Scientist: The surface this binder covers is a patch of beta strands, with valines and a histidine at its center and loops around the rim. It belongs to the PTS EIIA type-1 domain of the N-acetylglucosamine-specific EIICBA component from Klebsiella pneumoniae.

The target sequence is: DEAFASKAVGDGIAVKPTDNIVVAPAAGTVVKIFNTNHAFCLETNNGAEIVVHMGIDTVALEGKGFKRLVEEGTDVKAGEPILEMDLDFLNANARSMISPVVCSN

The starting design, a 94-residue minibinder, is: SRNRKLLNILAFIGMVIDDADELSDDTIELVDYALNLAIKNASKKYKKRFKKARFILRKIKDAKKEGDDKGAKKILKAFKKLPKDLFDEIKKDQ

Here is the predicted structure of the unmutated complex.
């Protein structure tokens, strides 16, 4: 799994957060925020679908360290805050905060 | 390219499921969403493989719903091979 995960990071489909606020990468609609607030799906105005997943195995934290700042169905602009993280807590308690992102376009 | 998108989606799935022995309902839904993205982007050669992966993922969800934790873990172990095998096959075909 290490080589597989490492290759994904090297290809630039993952980010390591340095800020407590996760923002919308593009204008669109937040179509899903997962119950533990660690991941969301955005449908962009030009039809792309983006999935952002903060950290590795962070669902196991059961929402600790994550807070949604918008609700499902909200229209957002690029740069608009979506999630708030407690990075000190997450860096201490998550397996990794390397955060995979996928886009359908 | 189409294949690059599929590789990125498969890498995403691999990172999300990691080495977990169990998947939460949220994780199953997330992986299902990613597999659907793969189906939308896959050429005919690979589309059936992604649909099969979604079917197997549904079997994990069903086993969990029935309280069959051992069955769910066994199916998950087999499921983990599919994204990796597909990744390797698609990369070789590039």

How do they meet?

Colleague: All structures and outcomes here are computed, not measured. On the binder's first helix, Phe12 lies against target Val51, His53, Pro100, Val101 and Val102. The second helix runs from target Phe34 and Asn35 across to Glu49.

Scientist: The first step changes binder leucine 37 to methionine. In the second helix, the leucine touches only target Glu49. What happens?

Colleague: Predicted affinity rises, and this becomes the running best. Met37 keeps that contact and adds target Val102, Cys103 and Ser104, probably because its flexible, unbranched chain reaches farther.

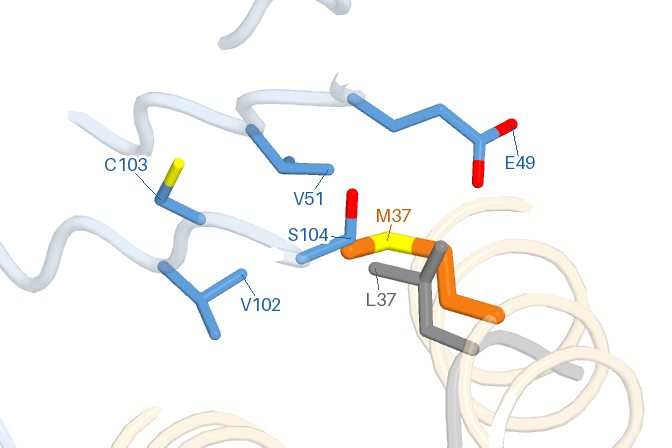
Leucine 37 to methionine, with the old side chain gray, the new one orange, and target residues including Glu49, Val102 and Ser104 blue. Dashes in these pictures mark polar contacts in a single prediction; some don't hold up in repeat predictions, and the text doesn't count them.

Scientist: Next come leucine 30 to valine, serine 43 to asparagine and lysine 92 to alanine. Only Leu30, in the second helix, has steady partners, target Phe34 and His53.

Colleague: Together they are expected to help slightly, and all are kept. Val30 meets the same two rings, while the others stay off the target. A smaller side chain may fit more comfortably there, but no change can take the credit alone.

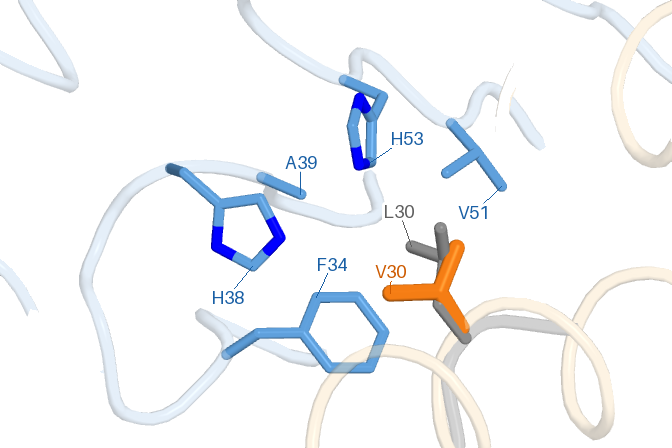
Leucine 30 to valine, beside target Phe34 and His53.

Scientist: What about glutamate 29 to aspartate? This second-helix glutamate forms a salt bridge with target Lys32 and leans on Phe34.

Colleague: Predicted affinity holds level, so Glu29 stays. Aspartate retains target Phe34 but seems too short for the salt bridge, which may therefore contribute little.

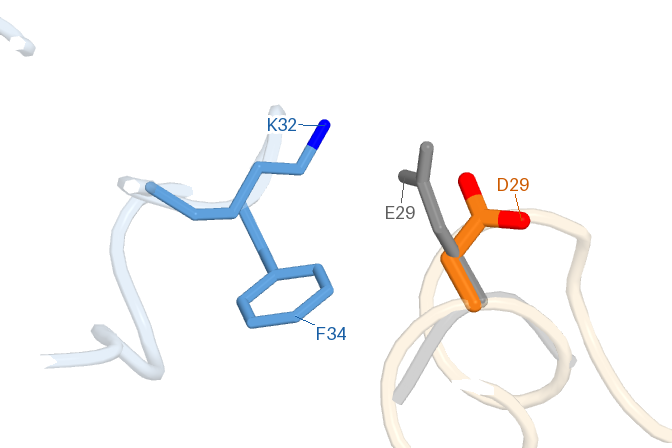
Glutamate 29 to aspartate, with target Lys32 and Phe34.

Scientist: Now take valine 30 to leucine, methionine 37 to leucine and phenylalanine 55 to lysine. Val30 touches target Phe34 and His53, Met37 spans target Glu49 and Val102 through Ser104, and Phe55, in the third helix, has no steady partner.

Colleague: This design is less likely to bind, by the model, and is dropped. Leu30 keeps the same neighbors and Lys55 finds none, but Leu37 retreats to target Glu49 alone. That agrees with the first step in suggesting that methionine's reach matters.

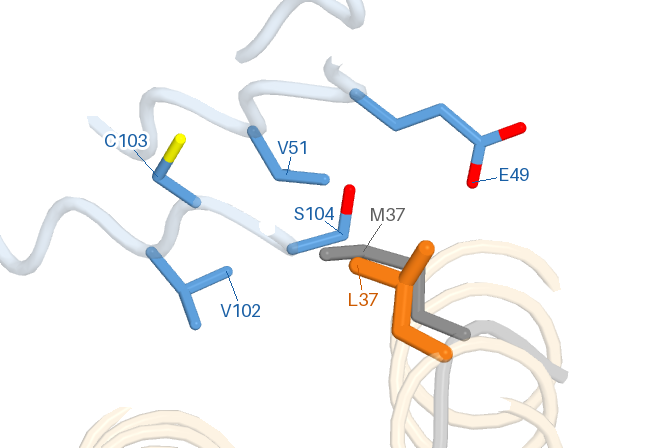
Methionine 37 to leucine, near target Glu49, Val102 and Ser104.

Scientist: The loop between the first two helices gets aspartate 19 to glycine and serine 24 to alanine. Asp19 pairs with the charge of target Arg95, and Ser24 rests on target Val59.

Colleague: The pair is computed to be slightly favorable and carries forward. Ala24 stays on target Val59, and Gly19 only grazes target Arg95. Binder Asp18 gains a backbone hydrogen bond with that arginine while leaving target Ile56. Glycine may let the loop settle differently.

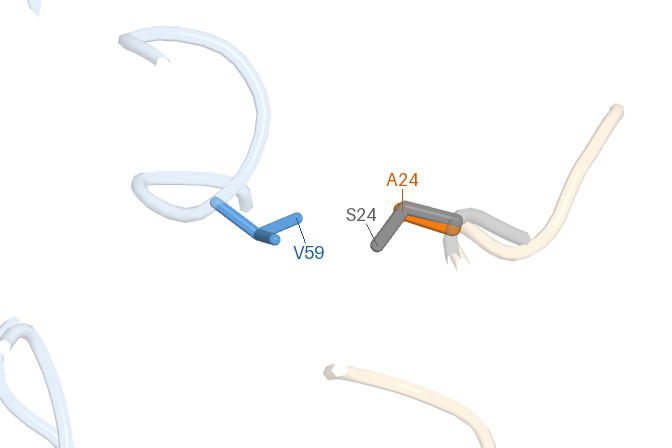
Serine 24 to alanine, next to target Val59.

Scientist: How do isoleucine 75 to leucine and phenylalanine 87 to tyrosine fare? Both sit in the fourth helix, currently without lasting target contact.

Colleague: They are computed to be neutral and are left behind. Neither new residue engages the target, which probably explains it.

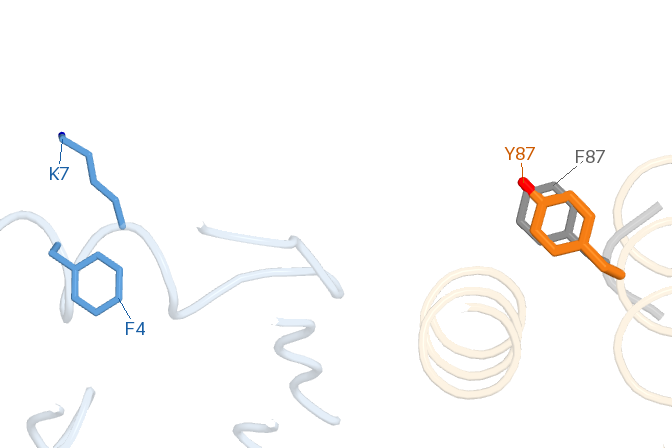
Phenylalanine 87 to tyrosine, with target Phe4 and Lys7.

Scientist: And tyrosine 33 to tryptophan? From the second helix, the tyrosine covers target Cys41 and Val51 and hydrogen bonds to Glu49.

Colleague: The design is about as likely to bind, by the model, so Tyr33 remains. Tryptophan keeps target Cys41 but trades the others for Val31 and Lys32, apparently an even exchange.

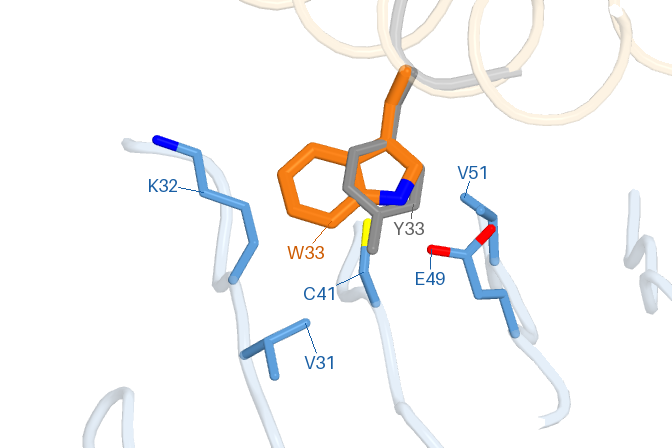
Tyrosine 33 to tryptophan, among target Val31, Lys32, Cys41, Glu49 and Val51.

Scientist: Then come lysine 5 to aspartate and aspartate 26 to asparagine. Lys5, in the first helix, touches target Ser104 and Asn105, bonding to the serine's backbone. Asp26, early in the second, touches target Phe34 and hydrogen bonds with Asn35 and Thr36.

Colleague: Predicted affinity hardly moves, and neither is kept. Asp5 still touches target Ser104, while Asn26 bonds to target Asn35 and reaches Val59. New contacts may offset the lost ones.

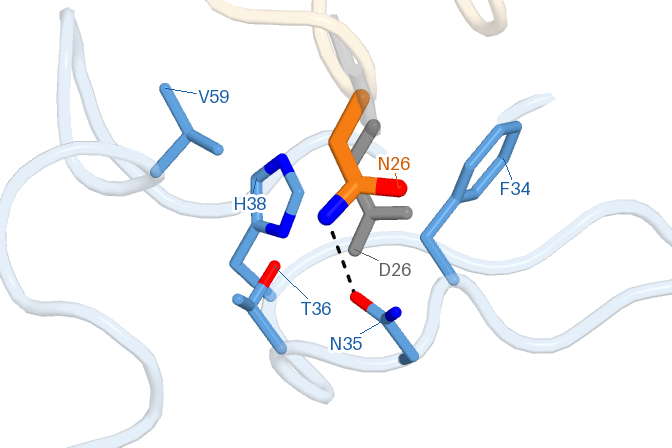
Aspartate 26 to asparagine, by target Asn35, Thr36 and Val59.

Scientist: What of glycine 19 to glutamate, phenylalanine 87 to leucine and lysine 91 to glutamate? Gly19 brushes target Arg95, and the two fourth-helix residues have no regular partner.

Colleague: They are expected neither to help nor to hurt, so the running best stands. Glu19 lies against target Arg95, Leu87 skims target Gly10 and Asp11, and Glu91 stays free. The backbone bond with the arginine passes from binder Asp18 to Glu19, perhaps for no net gain.

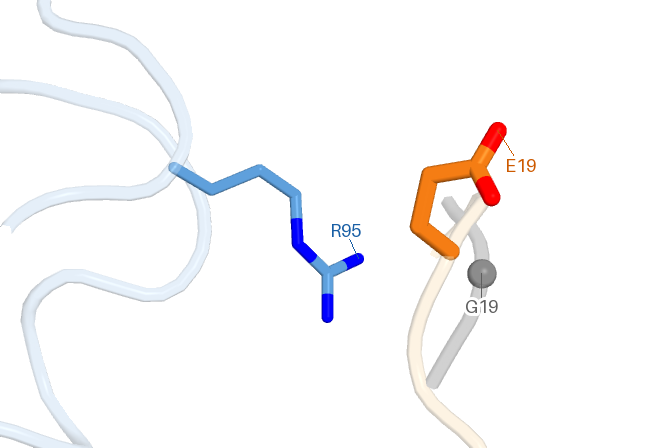
Glycine 19 to glutamate, alongside target Arg95.

Scientist: The second helix now gets alanine 34 to valine and asparagine 41 to leucine. Ala34 lacks a steady contact, and Asn41 just reaches target Ser104.

Colleague: This is predicted to boost binding slightly, and both join the running best. Val34 meets target Val51, Leu41 remains at the fringe of target Ser104, and binder Met15 picks up target Ile56. Valine plausibly fills a small nonpolar gap, though its effect isn't isolated.

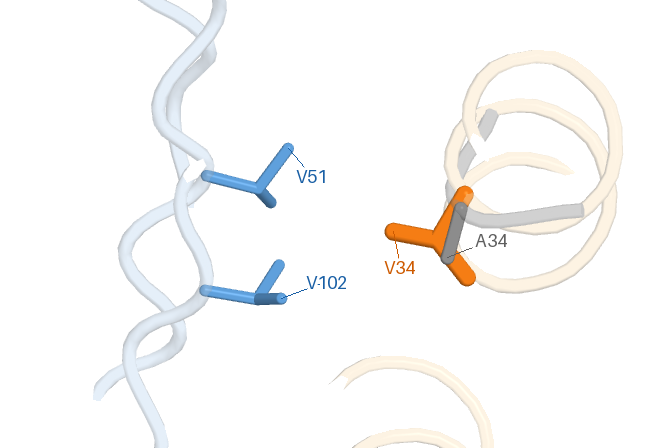
Alanine 34 to valine, facing target Val51 and Val102.

Scientist: What does aspartate 18 to serine do? This loop residue touches target Asp1 and has the backbone bond with target Arg95.

Colleague: Predicted affinity is essentially unchanged, and Asp18 is retained. Serine makes only glancing contact with target Ile56, while binder Gly19 takes over the backbone bond. The loop seems to have interchangeable ways of holding the arginine.

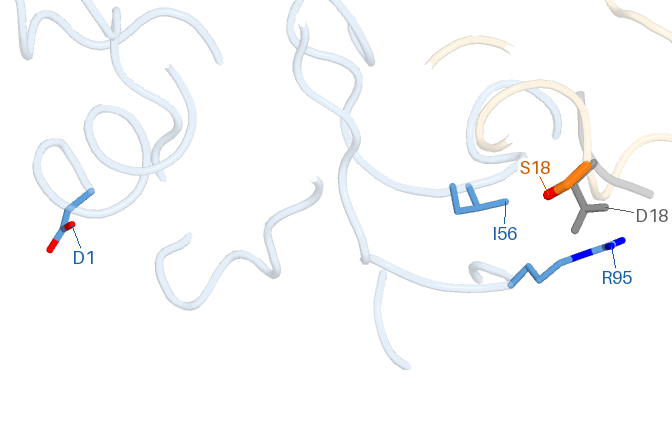
Aspartate 18 to serine, with target Asp1, Ile56 and Arg95.

Scientist: Consider aspartate 18 to glutamate, tyrosine 33 to tryptophan and arginine 58 to lysine. Asp18 has those same partners, Tyr33 covers target Cys41 and Val51, and Arg58, in the third helix, is off the interface.

Colleague: The set is computed to make little difference and isn't adopted. Glu18 touches target Asp1, Lys58 stays clear, and Trp33 spreads over target Val31, Lys32, Phe34 and Cys41. Again the larger ring gives up target Val51, which may cancel its gains.

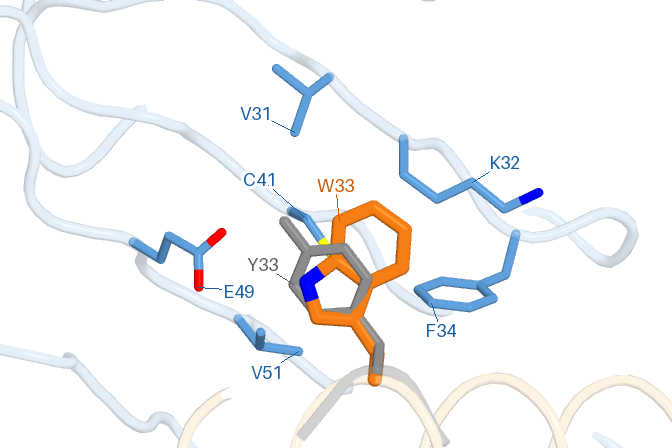
Tyrosine 33 to tryptophan, near target Val31, Lys32, Phe34, Cys41 and Val51.

Scientist: Next are isoleucine 9 to leucine, methionine 15 to proline and lysine 84 to tyrosine. In the first helix, Ile9 touches target Val102, and Met15 nestles among target Ala5, Ala8, Ala14, Ile56 and Pro100. Lys84, in the fourth, grazes target Asp1.

Colleague: Predicted affinity falls sharply, and the changes are discarded. Leu9 keeps its partner and Tyr84 has none, but Pro15 scarcely reaches even target Ile56. Proline is the likeliest cause, since it removes a long nonpolar side chain and lacks the amide hydrogen needed beyond a helix's first turn.

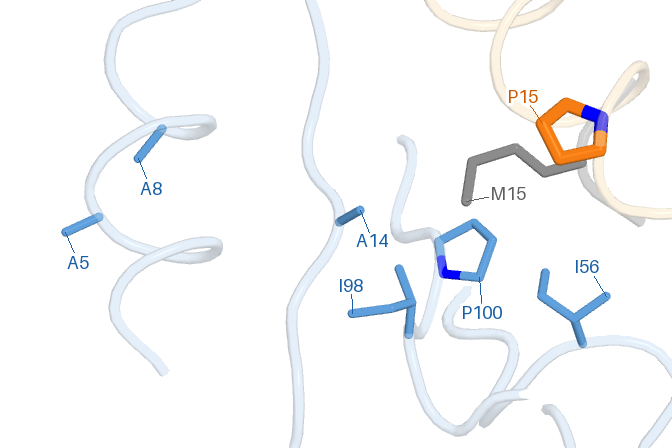
Methionine 15 to proline, amid target Ala5, Ala8, Ala14, Ile56 and Pro100.

Scientist: How about aspartate 26 to glutamate? The aspartate sits against target Phe34 and Asn35, bonding to the backbone of Asn35 and Thr36 and to the threonine's side chain.

Colleague: It is expected to help a little and is kept. Glu26 bonds to both backbone and side chain of target Asn35 and extends to Val59. That extra reach may just outweigh losing target Phe34 and Thr36.

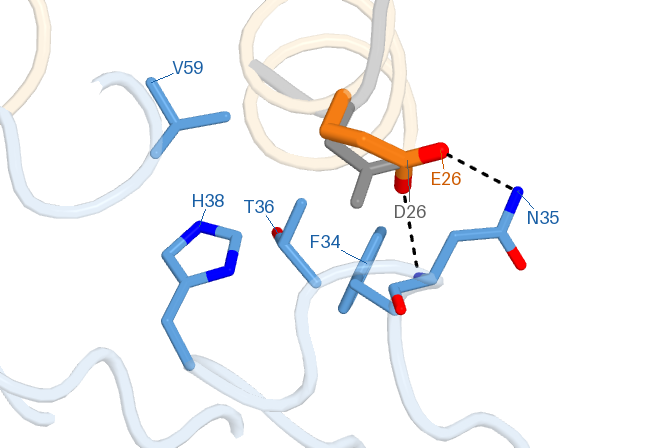
Aspartate 26 to glutamate, beside target Asn35, Thr36 and Val59.

Scientist: Another step combines alanine 11 to asparagine, alanine 24 to phenylalanine and tyrosine 33 to methionine. Ala11, in the first helix, has no firm contact here, Ala24 touches target Val59, and Tyr33 covers target Cys41 and Val51.

Colleague: By the model, binding is no more or less likely, so none is kept. Asn11 bonds to the backbone of target Val9 and Gly10, Phe24 covers target Val59 and Ala60, and Met33 meets target Lys32, Phe34 and Cys41. Binder Glu26 loses target Asn35, possibly offsetting those additions.

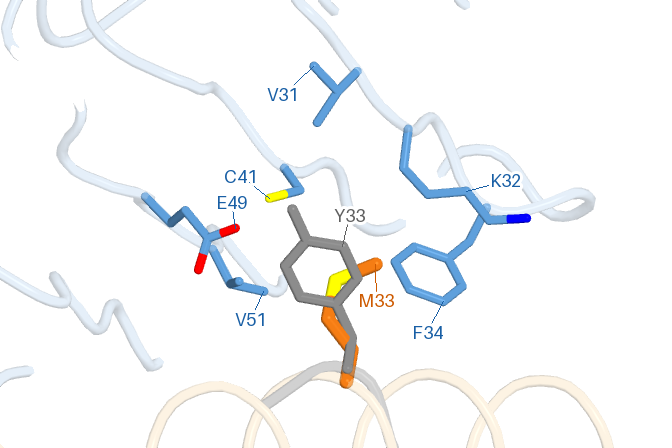
Tyrosine 33 to methionine, with target Lys32, Phe34, Cys41 and Val51.

Scientist: What follows from glutamate 29 to tryptophan, valine 34 to leucine and methionine 37 to lysine? Glu29 holds target Lys32 and Phe34, Val34 touches target Val51, and Met37 lies along target Glu49, Cys103 and Ser104.

Colleague: They are predicted to diminish binding, and the running best stands. Trp29 keeps both neighbors without the salt bridge, Leu34 shifts to target Val102, and Lys37 forms a salt bridge with target Glu49 while touching Ser104. Binder Ile9 loses target Val102. The new charge pair may not repay the disturbed nonpolar packing, but the blame can't be divided.

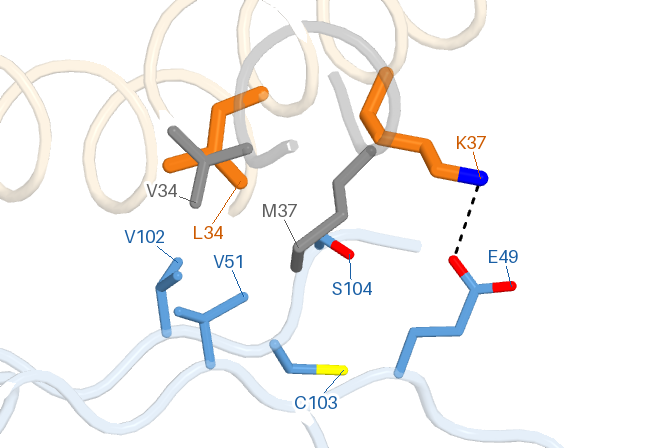
Methionine 37 to lysine and valine 34 to leucine, by target Glu49, Val51, Val102 and Ser104.

Scientist: Now take arginine 4 to glutamine, lysine 5 to proline and glutamate 26 to aspartate. Arg4 has no steady partner, Lys5 touches target Ser104 and Asn105, and Glu26 holds target Asn35 and Val59.

Colleague: Predicted affinity rises, and all three carry forward. Gln4 brushes target Asp11, Pro5 keeps the lysine's neighbors, and Asp26 regains its bonds to target Thr36. Since glutamate was slightly favored alone, the gain may come from the other two changes. Proline can suit the start of a helix, though the contacts don't settle the cause.

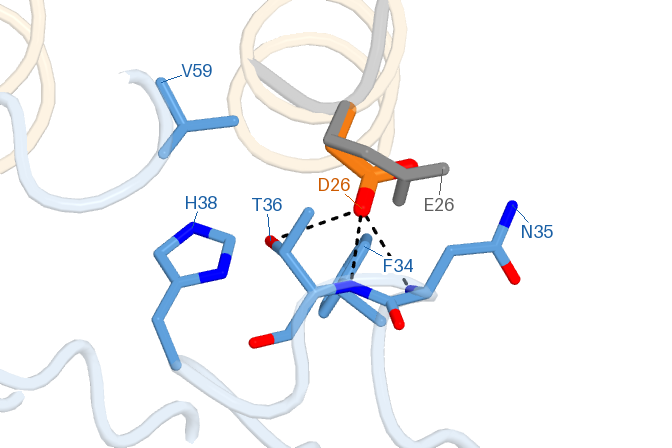
Glutamate 26 to aspartate, near target Asn35, Thr36 and Val59.

Scientist: And aspartate 26 to tyrosine, methionine 37 to tyrosine and lysine 91 to arginine? Asp26 bonds with target Asn35 and Thr36, Met37 touches target Glu49 and Ser104, and Lys91 is unengaged.

Colleague: The combination is computed to be strongly unfavorable and is rejected. The binder can no longer be placed reliably, so there are no new contacts to describe. Bulky rings at two interface positions may prevent the second helix from seating.

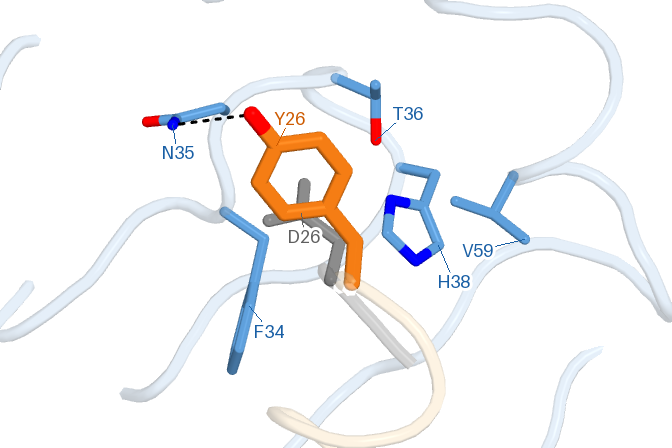
Aspartate 26 to tyrosine, with target Phe34, Asn35 and Thr36.

Scientist: Which design is best overall?

Colleague: It is the one that introduces Gln4 and Pro5 and restores Asp26. It also carries Gly19, Ala24, Val30, Val34, Met37, Leu41, Asn43 and Ala92. By the model, it is far more likely to bind than the start, and its interface is predicted with confidence.

Its sequence is: SRNQPLLNILAFIGMVIDGADELADDTIEVVDYVLNMAIKLANKKYKKRFKKARFILRKIKDAKKEGDDKGAKKILKAFKKLPKDLFDEIKADQ

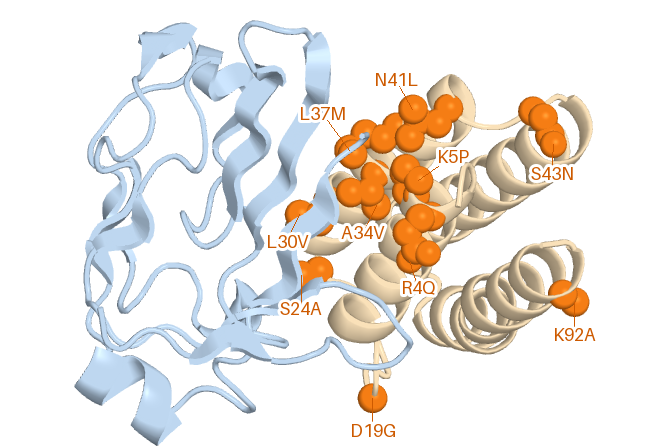
The whole final complex, with the target pale blue, the binder pale orange and side chains that differ from the start as orange spheres.

Scientist: So what does this target want from a binder?

Colleague: The predictions favor a nonpolar center. Binder Ile9, Phe12, Met15 and Val16 cover the region around target His53, Pro100 and Val102, although Phe12 and Val16 are never varied. On the second helix, they favor compact valines at 30 and 34, each introduced alongside other changes, and flexible methionine at 37, the clearest single gain.

At the rim, they favor an acidic hydrogen-bond acceptor at binder position 26 for the target's Asn35 loop, with asparagine tolerated. Small residues suit binder positions 19 and 24, and position 33 accepts tyrosine, tryptophan or methionine. The salt bridges from binder positions 19 and 29 appear dispensable.

Judging from combined changes, the predictions argue against proline at binder position 15, though it fits at 5, against lysine at 37 with larger residues at 29 and 34, and against tyrosines at 26 and 37 together.